# Exploring a minibinder's interface with a Shewanella orphan protein

The starting design was a 66-residue minibinder that rested two helices against its target, an orphan protein from Shewanella.

Target sequence: MIGTQQASTCFYLPTPPELTEKWSHLDVDATQALIELNGNHWRKVLTIMAKIVVKEQDWRQYRDRHLLKQGESIAIGANNLCREAQLHIICGKKSADDLNLDSAEFVPLDMQGTSLLKHPNKDIYLCPYLDYRQFPNIQINLLRQALGLAPLN

Starting design: SEALREARDRRYAVEDGKEMYASLKAKLDAGEITRAELEAQLREFFSDEYENGERWFREFMRRYGQ

Backbone model:
Amino acid sequence: MIGTQQASTCFYLPTPPELTEKWSHLDVDATQALIELNGNHWRKVLTIMAKIVVKEQDWRQYRDRHLLKQGESIAIGANNLCREAQLHIICGKKSADDLNLDSAEFVPLDMQGTSLLKHPNKDIYLCPYLDYRQFPNIQINLLRQALGLAPLN
Amino acid sequence: SEALREARDRRYAVEDGKEMYASLKAKLDAGEITRAELEAQLREFFSDEYENGERWFREFMRRYGQ
Repeated sequence: MIGTQQASTCFYLPTPPELTEKWSHLDVDATQALIELNGNHWRKVLTIMAKIVVKEQDWRQYRDRHLLKQGESIAIGANNLCREAQLHIICGKKSADDLNLDSAEFVPLDMQGTSLLKHPNKDIYLCPYLDYRQFPNIQINLLRQALGLAPLN
Repeated sequence: SEALREARDRRYAVEDGKEMYASLKAKLDAGEITRAELEAQLREFFSDEYENGERWFREFMRRYGQ
């Protein structure tokens, strides 16, 4: 798990980043160091995470200074939901499969049959993997709306 | 340093732009979108991702958007 176990929001991803032994989610430059070591793939992952959760418009400042420090965690290849989190964002089919989540029990966020699904009774969301081709800004803003957040401009 | 971060981000913008352009170009060739729609979507991507997004969009289209 990356970030704090006490985070209220947990993202579920299939594959871990490379991290040094000295890397900490609390480091001032934690996300920049992660991007430097892992490249553009993880820059996109962290960017989309920030866009989903940021309560203001400046997602770049949130990604660079706040992400993973207190409010968010990442669970890699998890088989169970993090008990401490209240919001669960399941990223990609492999992550949903690892959790044994059945998409038939979920409801589309949009009547047009988007790839965004919500559990009827819990704050569990089935989402595409965190990549711009699969998770464009219009889809991010649809998820933000479901979370009670204003759209990013 | 800030200059090194900007150079890195510019390289990543080109990578992302090439991937997006390839996808949008396929839709353009299939008649699903217009050239104006393709350009609008790429412009929005660069402007959203980068502070100098309009400049980077123009440079990208000049070099790769033919």

All structures and binding effects here came from computation, not measurement.

Along the binder's first helix, R5 and R8 reached target Q32, while Y12 lay against target G39, N40 and R43. Binder D16 formed salt bridges with target R43 and K44, as did binder E19 with target K44 and R133.

On the second helix, F45 leaned on target Y132, D48 paired with target K51, and E49 bridged target R43 and K51. Just beyond, binder Y50 hydrogen-bonded to target R43. Each step mutated the best design so far, the incumbent, and was judged against it.

## Step 1: Y12E+E49Q

With Y12E+E49Q, the binder's predicted affinity slipped. The variant could not be placed reliably, leaving only the old contacts as clues. Y12E removed the ring covering target G39, N40 and R43, and E49Q neutralized the partner of target R43 and K51. Either loss could have mattered.

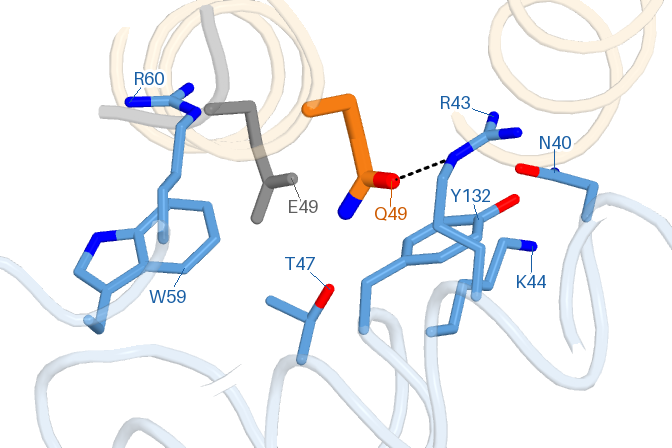
E49Q near target R43, R60 and Y132, with the old side chain gray, the new one orange and target residues blue. Dashes in these pictures mark polar contacts in a single prediction; some don't hold up in repeat predictions, and the text doesn't count them.

## Step 2: S23F+T34S+E49N

There was reason to expect stronger binding from S23F+T34S+E49N, which became the incumbent. Binder F23 settled against target R133, where serine had made no lasting contact, and binder M20 joined it. The shorter, neutral N49 gave up glutamate's salt bridges but hydrogen-bonded to target K51 and stayed against target Y132. Binder D48 also lost its salt bridge, and loop position 34 remained out of contact.

An aromatic ring can lie favorably along an arginine, so new packing may have outweighed the lost charge pairs, though no mutation was tested alone.

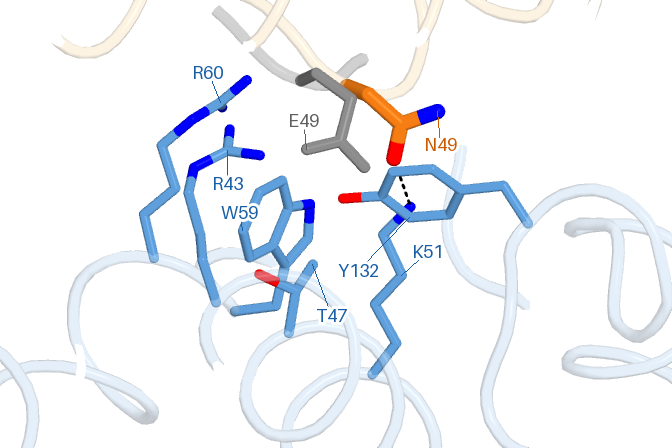
E49N among target R43, K51, R60 and Y132.

## Step 3: E19R+D48S

According to the prediction, E19R+D48S bound worse than the incumbent. No dependable pose emerged. Binder E19 had sat near a like charge, target D131, but had also paired with target K44, so arginine may have swapped one repulsion for another while breaking a salt bridge. Serine at 48 may have been too short to keep aspartate's hydrogen bond to target N137.

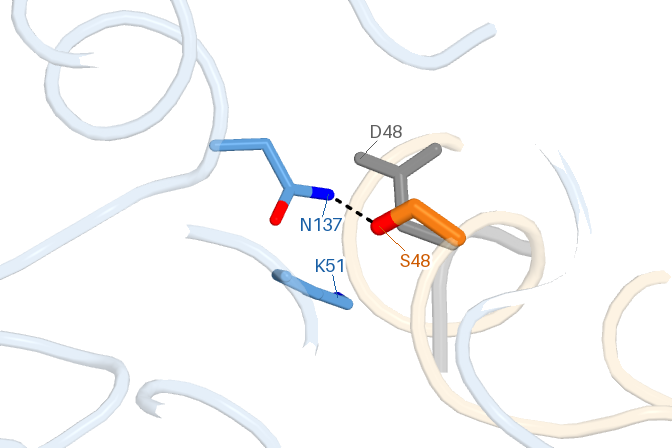
D48S beside target K51 and N137.

## Step 4: D16K+M20V

The computed outcome of D16K+M20V was a greatly destabilized complex, with no trustworthy pose. Binder D16 had engaged target N40, R43, K44 and Y132, and lysine would bring positive charge into that already basic site. The shorter valine probably also lacked methionine's reach toward target Y132 and R133.

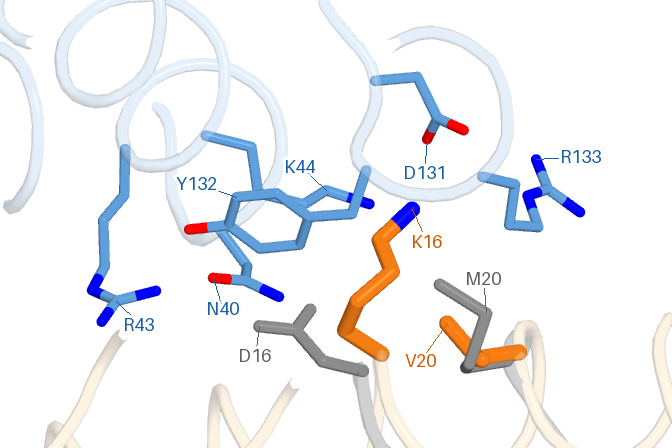
D16K+M20V laid onto the earlier pose, with target R43, K44, Y132 and R133.

## Step 5: F23K+E39I

Between the incumbent and F23K+E39I, the better predicted binder was the incumbent. Binder K23 hydrogen-bonded to the backbone of target R133, replacing the ring's packing. Position 39 made no steady contact either way, while binder R5 moved from target R63 and D64 to Q32. A flexible, positive side chain beside an arginine was plausibly a poor substitute for phenylalanine.

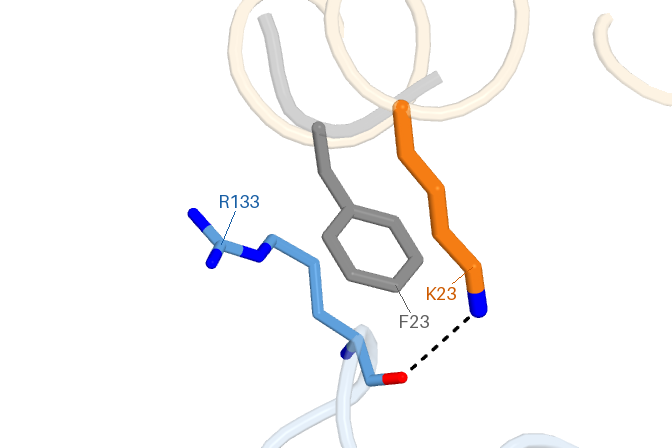
F23K next to target R133.

## Step 6: E15L+D16E

Where E15L+D16E was introduced, modelled affinity fell sharply, and the binder's placement became uncertain. Binder E15 had only grazed target N40, whereas D16 had hydrogen-bonded to it and paired with target R43 and K44. Glutamate kept the charge but added a carbon, suggesting that reach mattered here, although the leucine could have contributed.

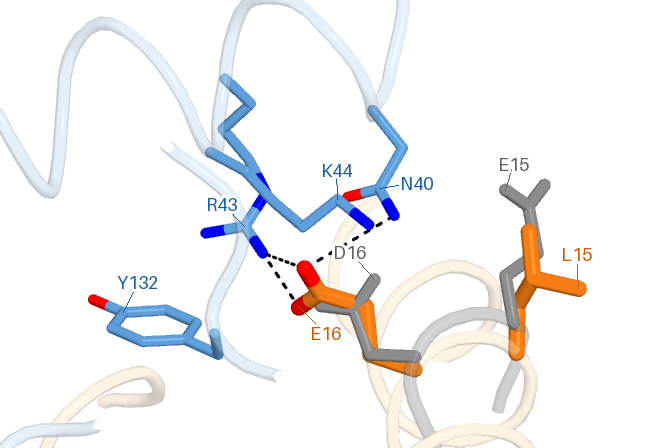
E15L+D16E with target N40, R43, K44 and Y132.

## Step 7: D48Y+N49Y

D48Y+N49Y was expected to weaken binding. Binder Y48 touched target N137 and N153, while Y49 spread across target T47, K51, Y132 and N137 and made new hydrogen bonds. However, the hydrogen bonds from position 48 to target N137 and from 49 to target K51 disappeared, as did binder Y50's contact with target R43. Perhaps the bulky rings disturbed a better polar fit; their broader contact did not itself explain the decline.

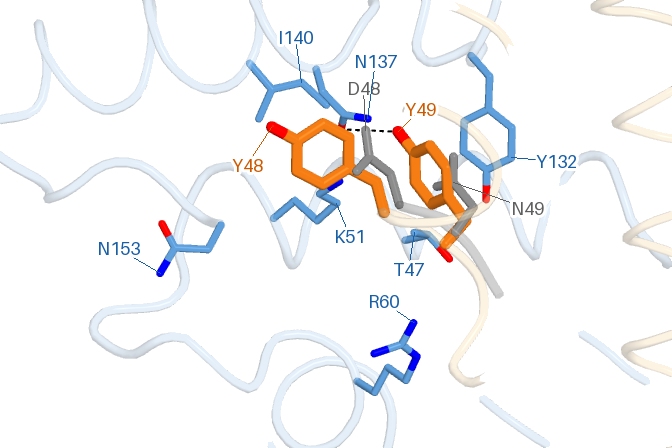
D48Y+N49Y amid target T47, K51, Y132, N137 and N153.

## Step 8: D16E+N49G

The prediction had D16E+N49G binding far worse than the incumbent, without a settled pose. Glycine removed the side chain beside target K51 and Y132 and may have loosened the second helix. This was also another large loss involving D16E, strengthening the suspicion that target R43 and K44 suited the shorter aspartate.

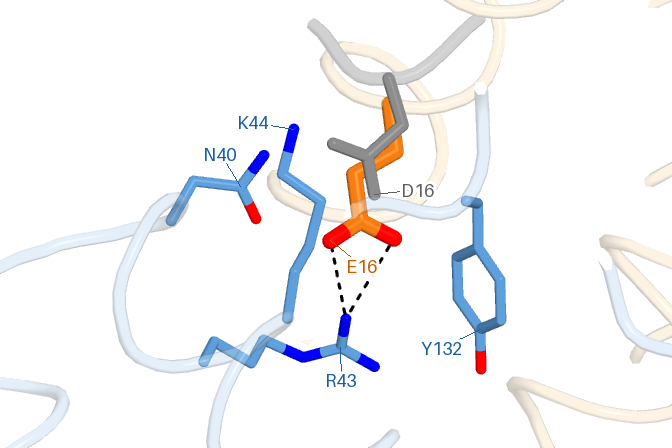
D16E facing target N40, R43, K44 and Y132.

## Step 9: Y12H+F45W

The modelled result of Y12H+F45W was a much less stable complex, whose arrangement was unclear. Histidine offered less surface than tyrosine to target G39, N40 and R43, while tryptophan needed more room than phenylalanine beside target Y132. Simply keeping rings at both positions was apparently not enough.

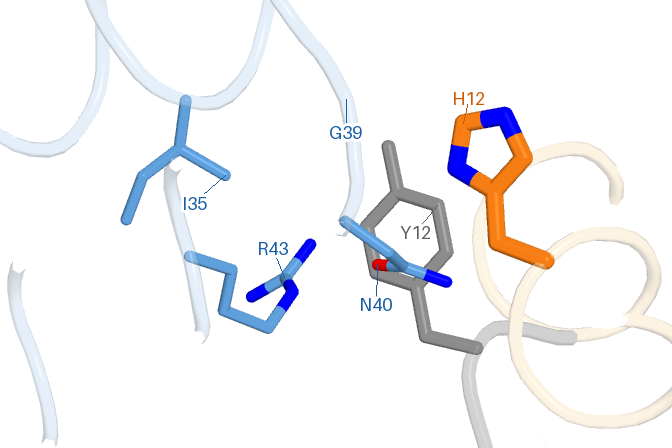
Y12H near target I35, G39, N40 and R43.

## Step 10: D16S+F23S+N49Q

Of the incumbent and D16S+F23S+N49Q, the incumbent was by far the better predicted binder. The variant had no reliable pose. Its serines removed both the charge facing target R43 and K44 and the ring against target R133, while glutamine lengthened the amide that had met target K51. Any of these could have contributed.

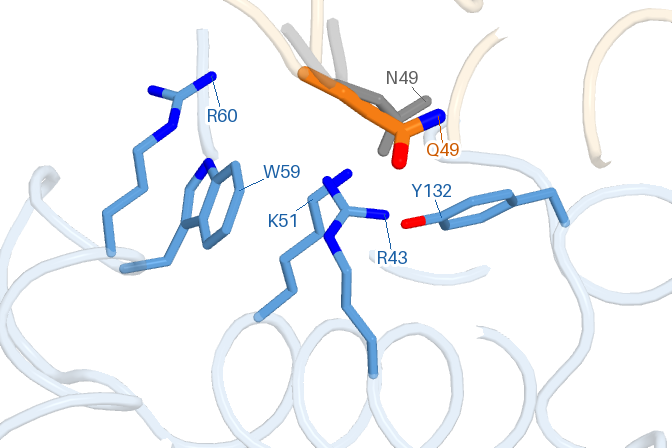
N49Q laid onto the earlier pose, near target R43, K51 and Y132.

## Step 11: R8F+Y12H+Y50D

With R8F+Y12H+Y50D, computed affinity dropped steeply, and no convincing placement remained. Phenylalanine could not supply binder R8's hydrogen bond to target Q32. The other mutations replaced tyrosines that had rested on target R43, so reduced packing around that arginine was one plausible cause.

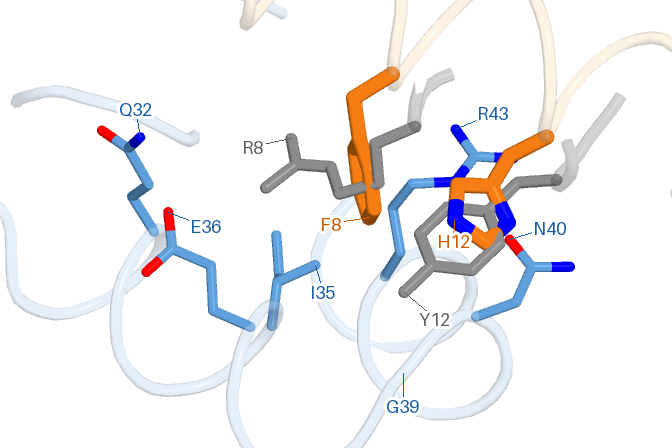
R8F+Y12H alongside target Q32, I35, N40 and R43.

## Step 12: K25Q+E32Y

There were grounds to expect tighter binding from K25Q+E32Y, and both mutations were carried forward. Neither binder position contacted the target steadily, before or after. Elsewhere, binder R8 gained a salt bridge to target E36, and binder R5 left both a repulsive neighbor, target R63, and a favorable partner, target D64. Binder Y50 lost its packing against target R43. These mixed, indirect shifts gave no clear explanation for the gain.

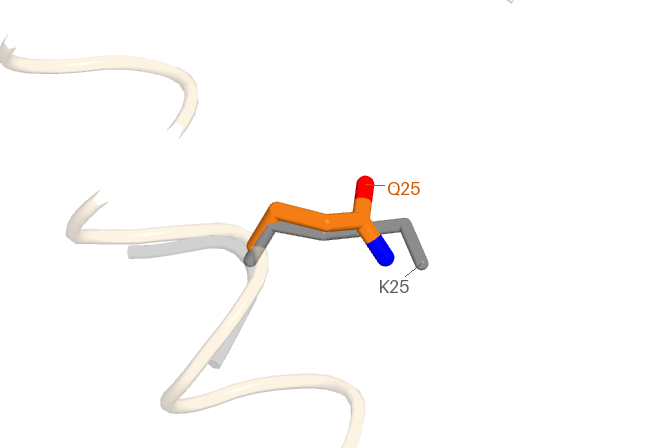
K25Q, with no target residue near enough to draw.

## Step 13: Y12T+F23A

According to the prediction, Y12T+F23A bound much worse than the new incumbent. Its pose was unresolved. Small side chains replaced the rings lying against target G39, N40 and R43 at one site and R133 at the other, probably stripping the first helix of important packing.

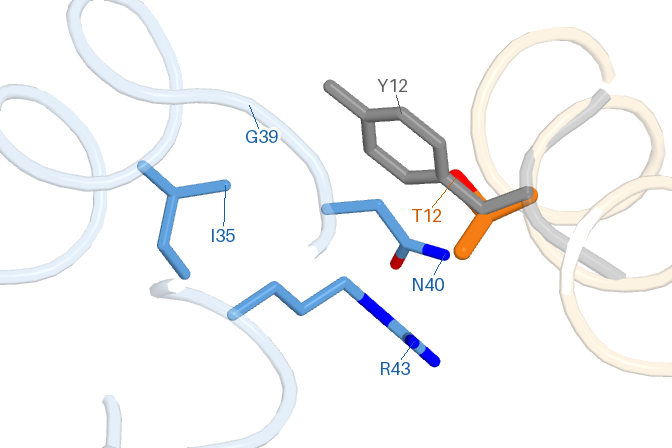
Y12T laid onto the earlier pose, beside target G39, N40 and R43.

## Step 14: S1Q+R8E

The predicted effect of S1Q+R8E was a far more stable complex, making this variant the incumbent. Binder position 1 stayed out of steady contact, but position 8 changed partners entirely. Arginine had reached target Q32 and E36, whereas glutamate formed salt bridges with target R43, R60 and R63. Binder R5 also paired with target D58 and lay against target R60, despite their like charges.

Placing an acid within a cluster of arginines was the likeliest source of the gain, though S1Q came with it.

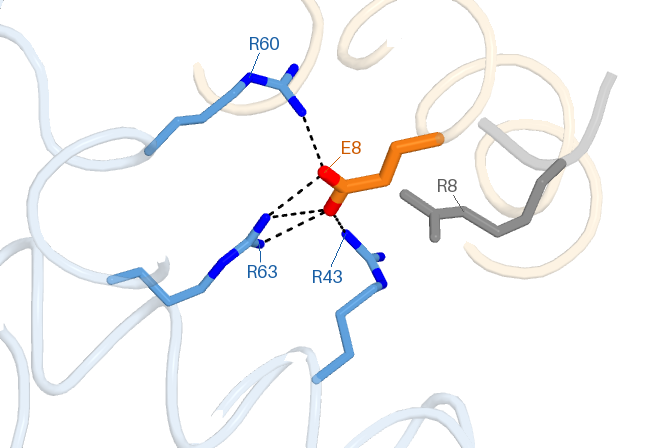
R8E with target R43, R60 and R63, the old binder laid onto the new pose.

## Step 15: E8D+F45Y+N49I

Set against E8D+F45Y+N49I, the incumbent was predicted to be much the better binder. The variant could not be positioned with confidence. Aspartate may have fallen short of the target's arginine cluster, tyrosine added a hydroxyl to accommodate near target Y132, and isoleucine's side chain could not hydrogen-bond to target K51. Their effects could not be separated.

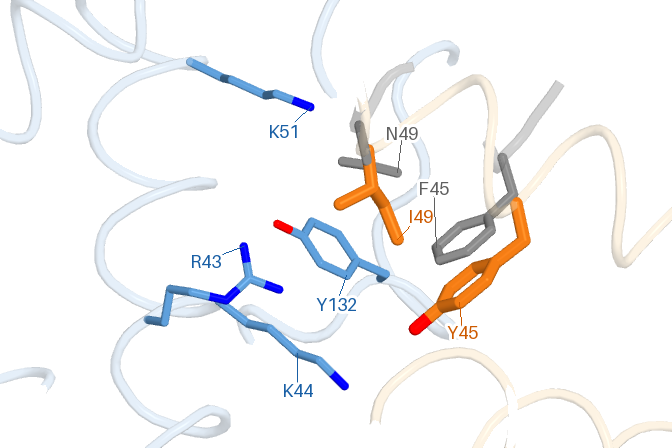
F45Y+N49I near target R43, K44, K51 and Y132.

## Step 16: E8R+S34T

Where E8R+S34T was made, predicted affinity plunged. Binder R8 returned to target Q32, abandoning the salt bridges to target R43, R60 and R63, and binder R5 lost target D58 and R60. Binder Y12 regained contact with target G39, while position 34 still had no steady partner. Because binder Q1 remained, this reversal supported E8 as the main reason for the earlier gain.

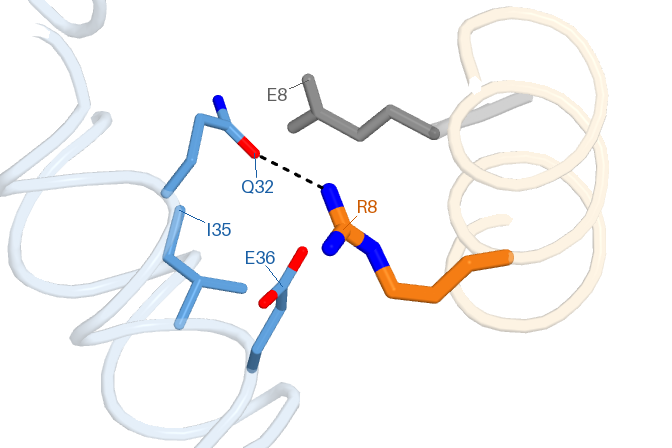
E8R with target Q32, I35 and E36, the old binder laid onto the new pose.

## S1Q+R8E+S23F+K25Q+E32Y+T34S+E49N

The best design overall came from step 14 and also carried the mutations of steps 2 and 12. It was predicted to bind far better than the start, with a confidently modelled interface.

Final design: QEALREAEDRRYAVEDGKEMYAFLQAKLDAGYISRAELEAQLREFFSDNYENGERWFREFMRRYGQ

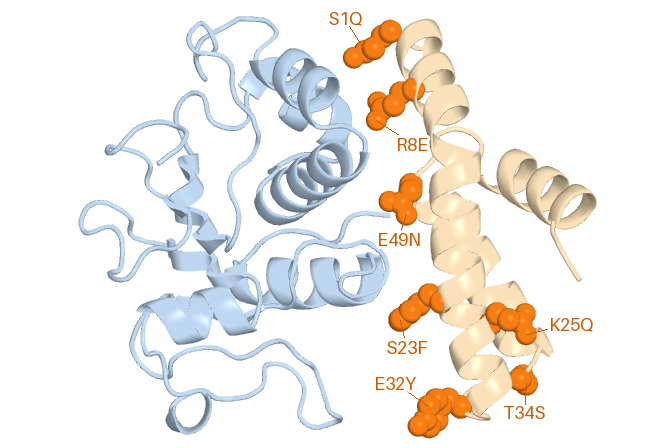
The final complex, with the target pale blue, the binder pale orange and side chains differing from the start as orange spheres.

## What this target wants from a binder

The predictions favored acids along the first helix, facing the target's basic surface. In the final model, binder E8 met target R43, R60 and R63, while binder D9, D16 and E19 paired with target R60, R43 and K44, respectively. Length seemed to matter alongside charge, with glutamate preferred at 8 and aspartate at 16.

They also favored packing around those charges: binder Y12 on target N40 and R43, binder M20 across target Y132 and R133, binder F23 on R133 and binder F45 on Y132. Compact polar side chains, binder D48 and N49, suited the patch around target K51 and N137.

Since mutations always came in groups, these individual preferences remained inferences. On that evidence, the things to avoid were positive charge at binder positions 8, 16, 19 and 23, smaller replacements for the rings at 12 and 23, and extra bulk at 45, 48 and 49.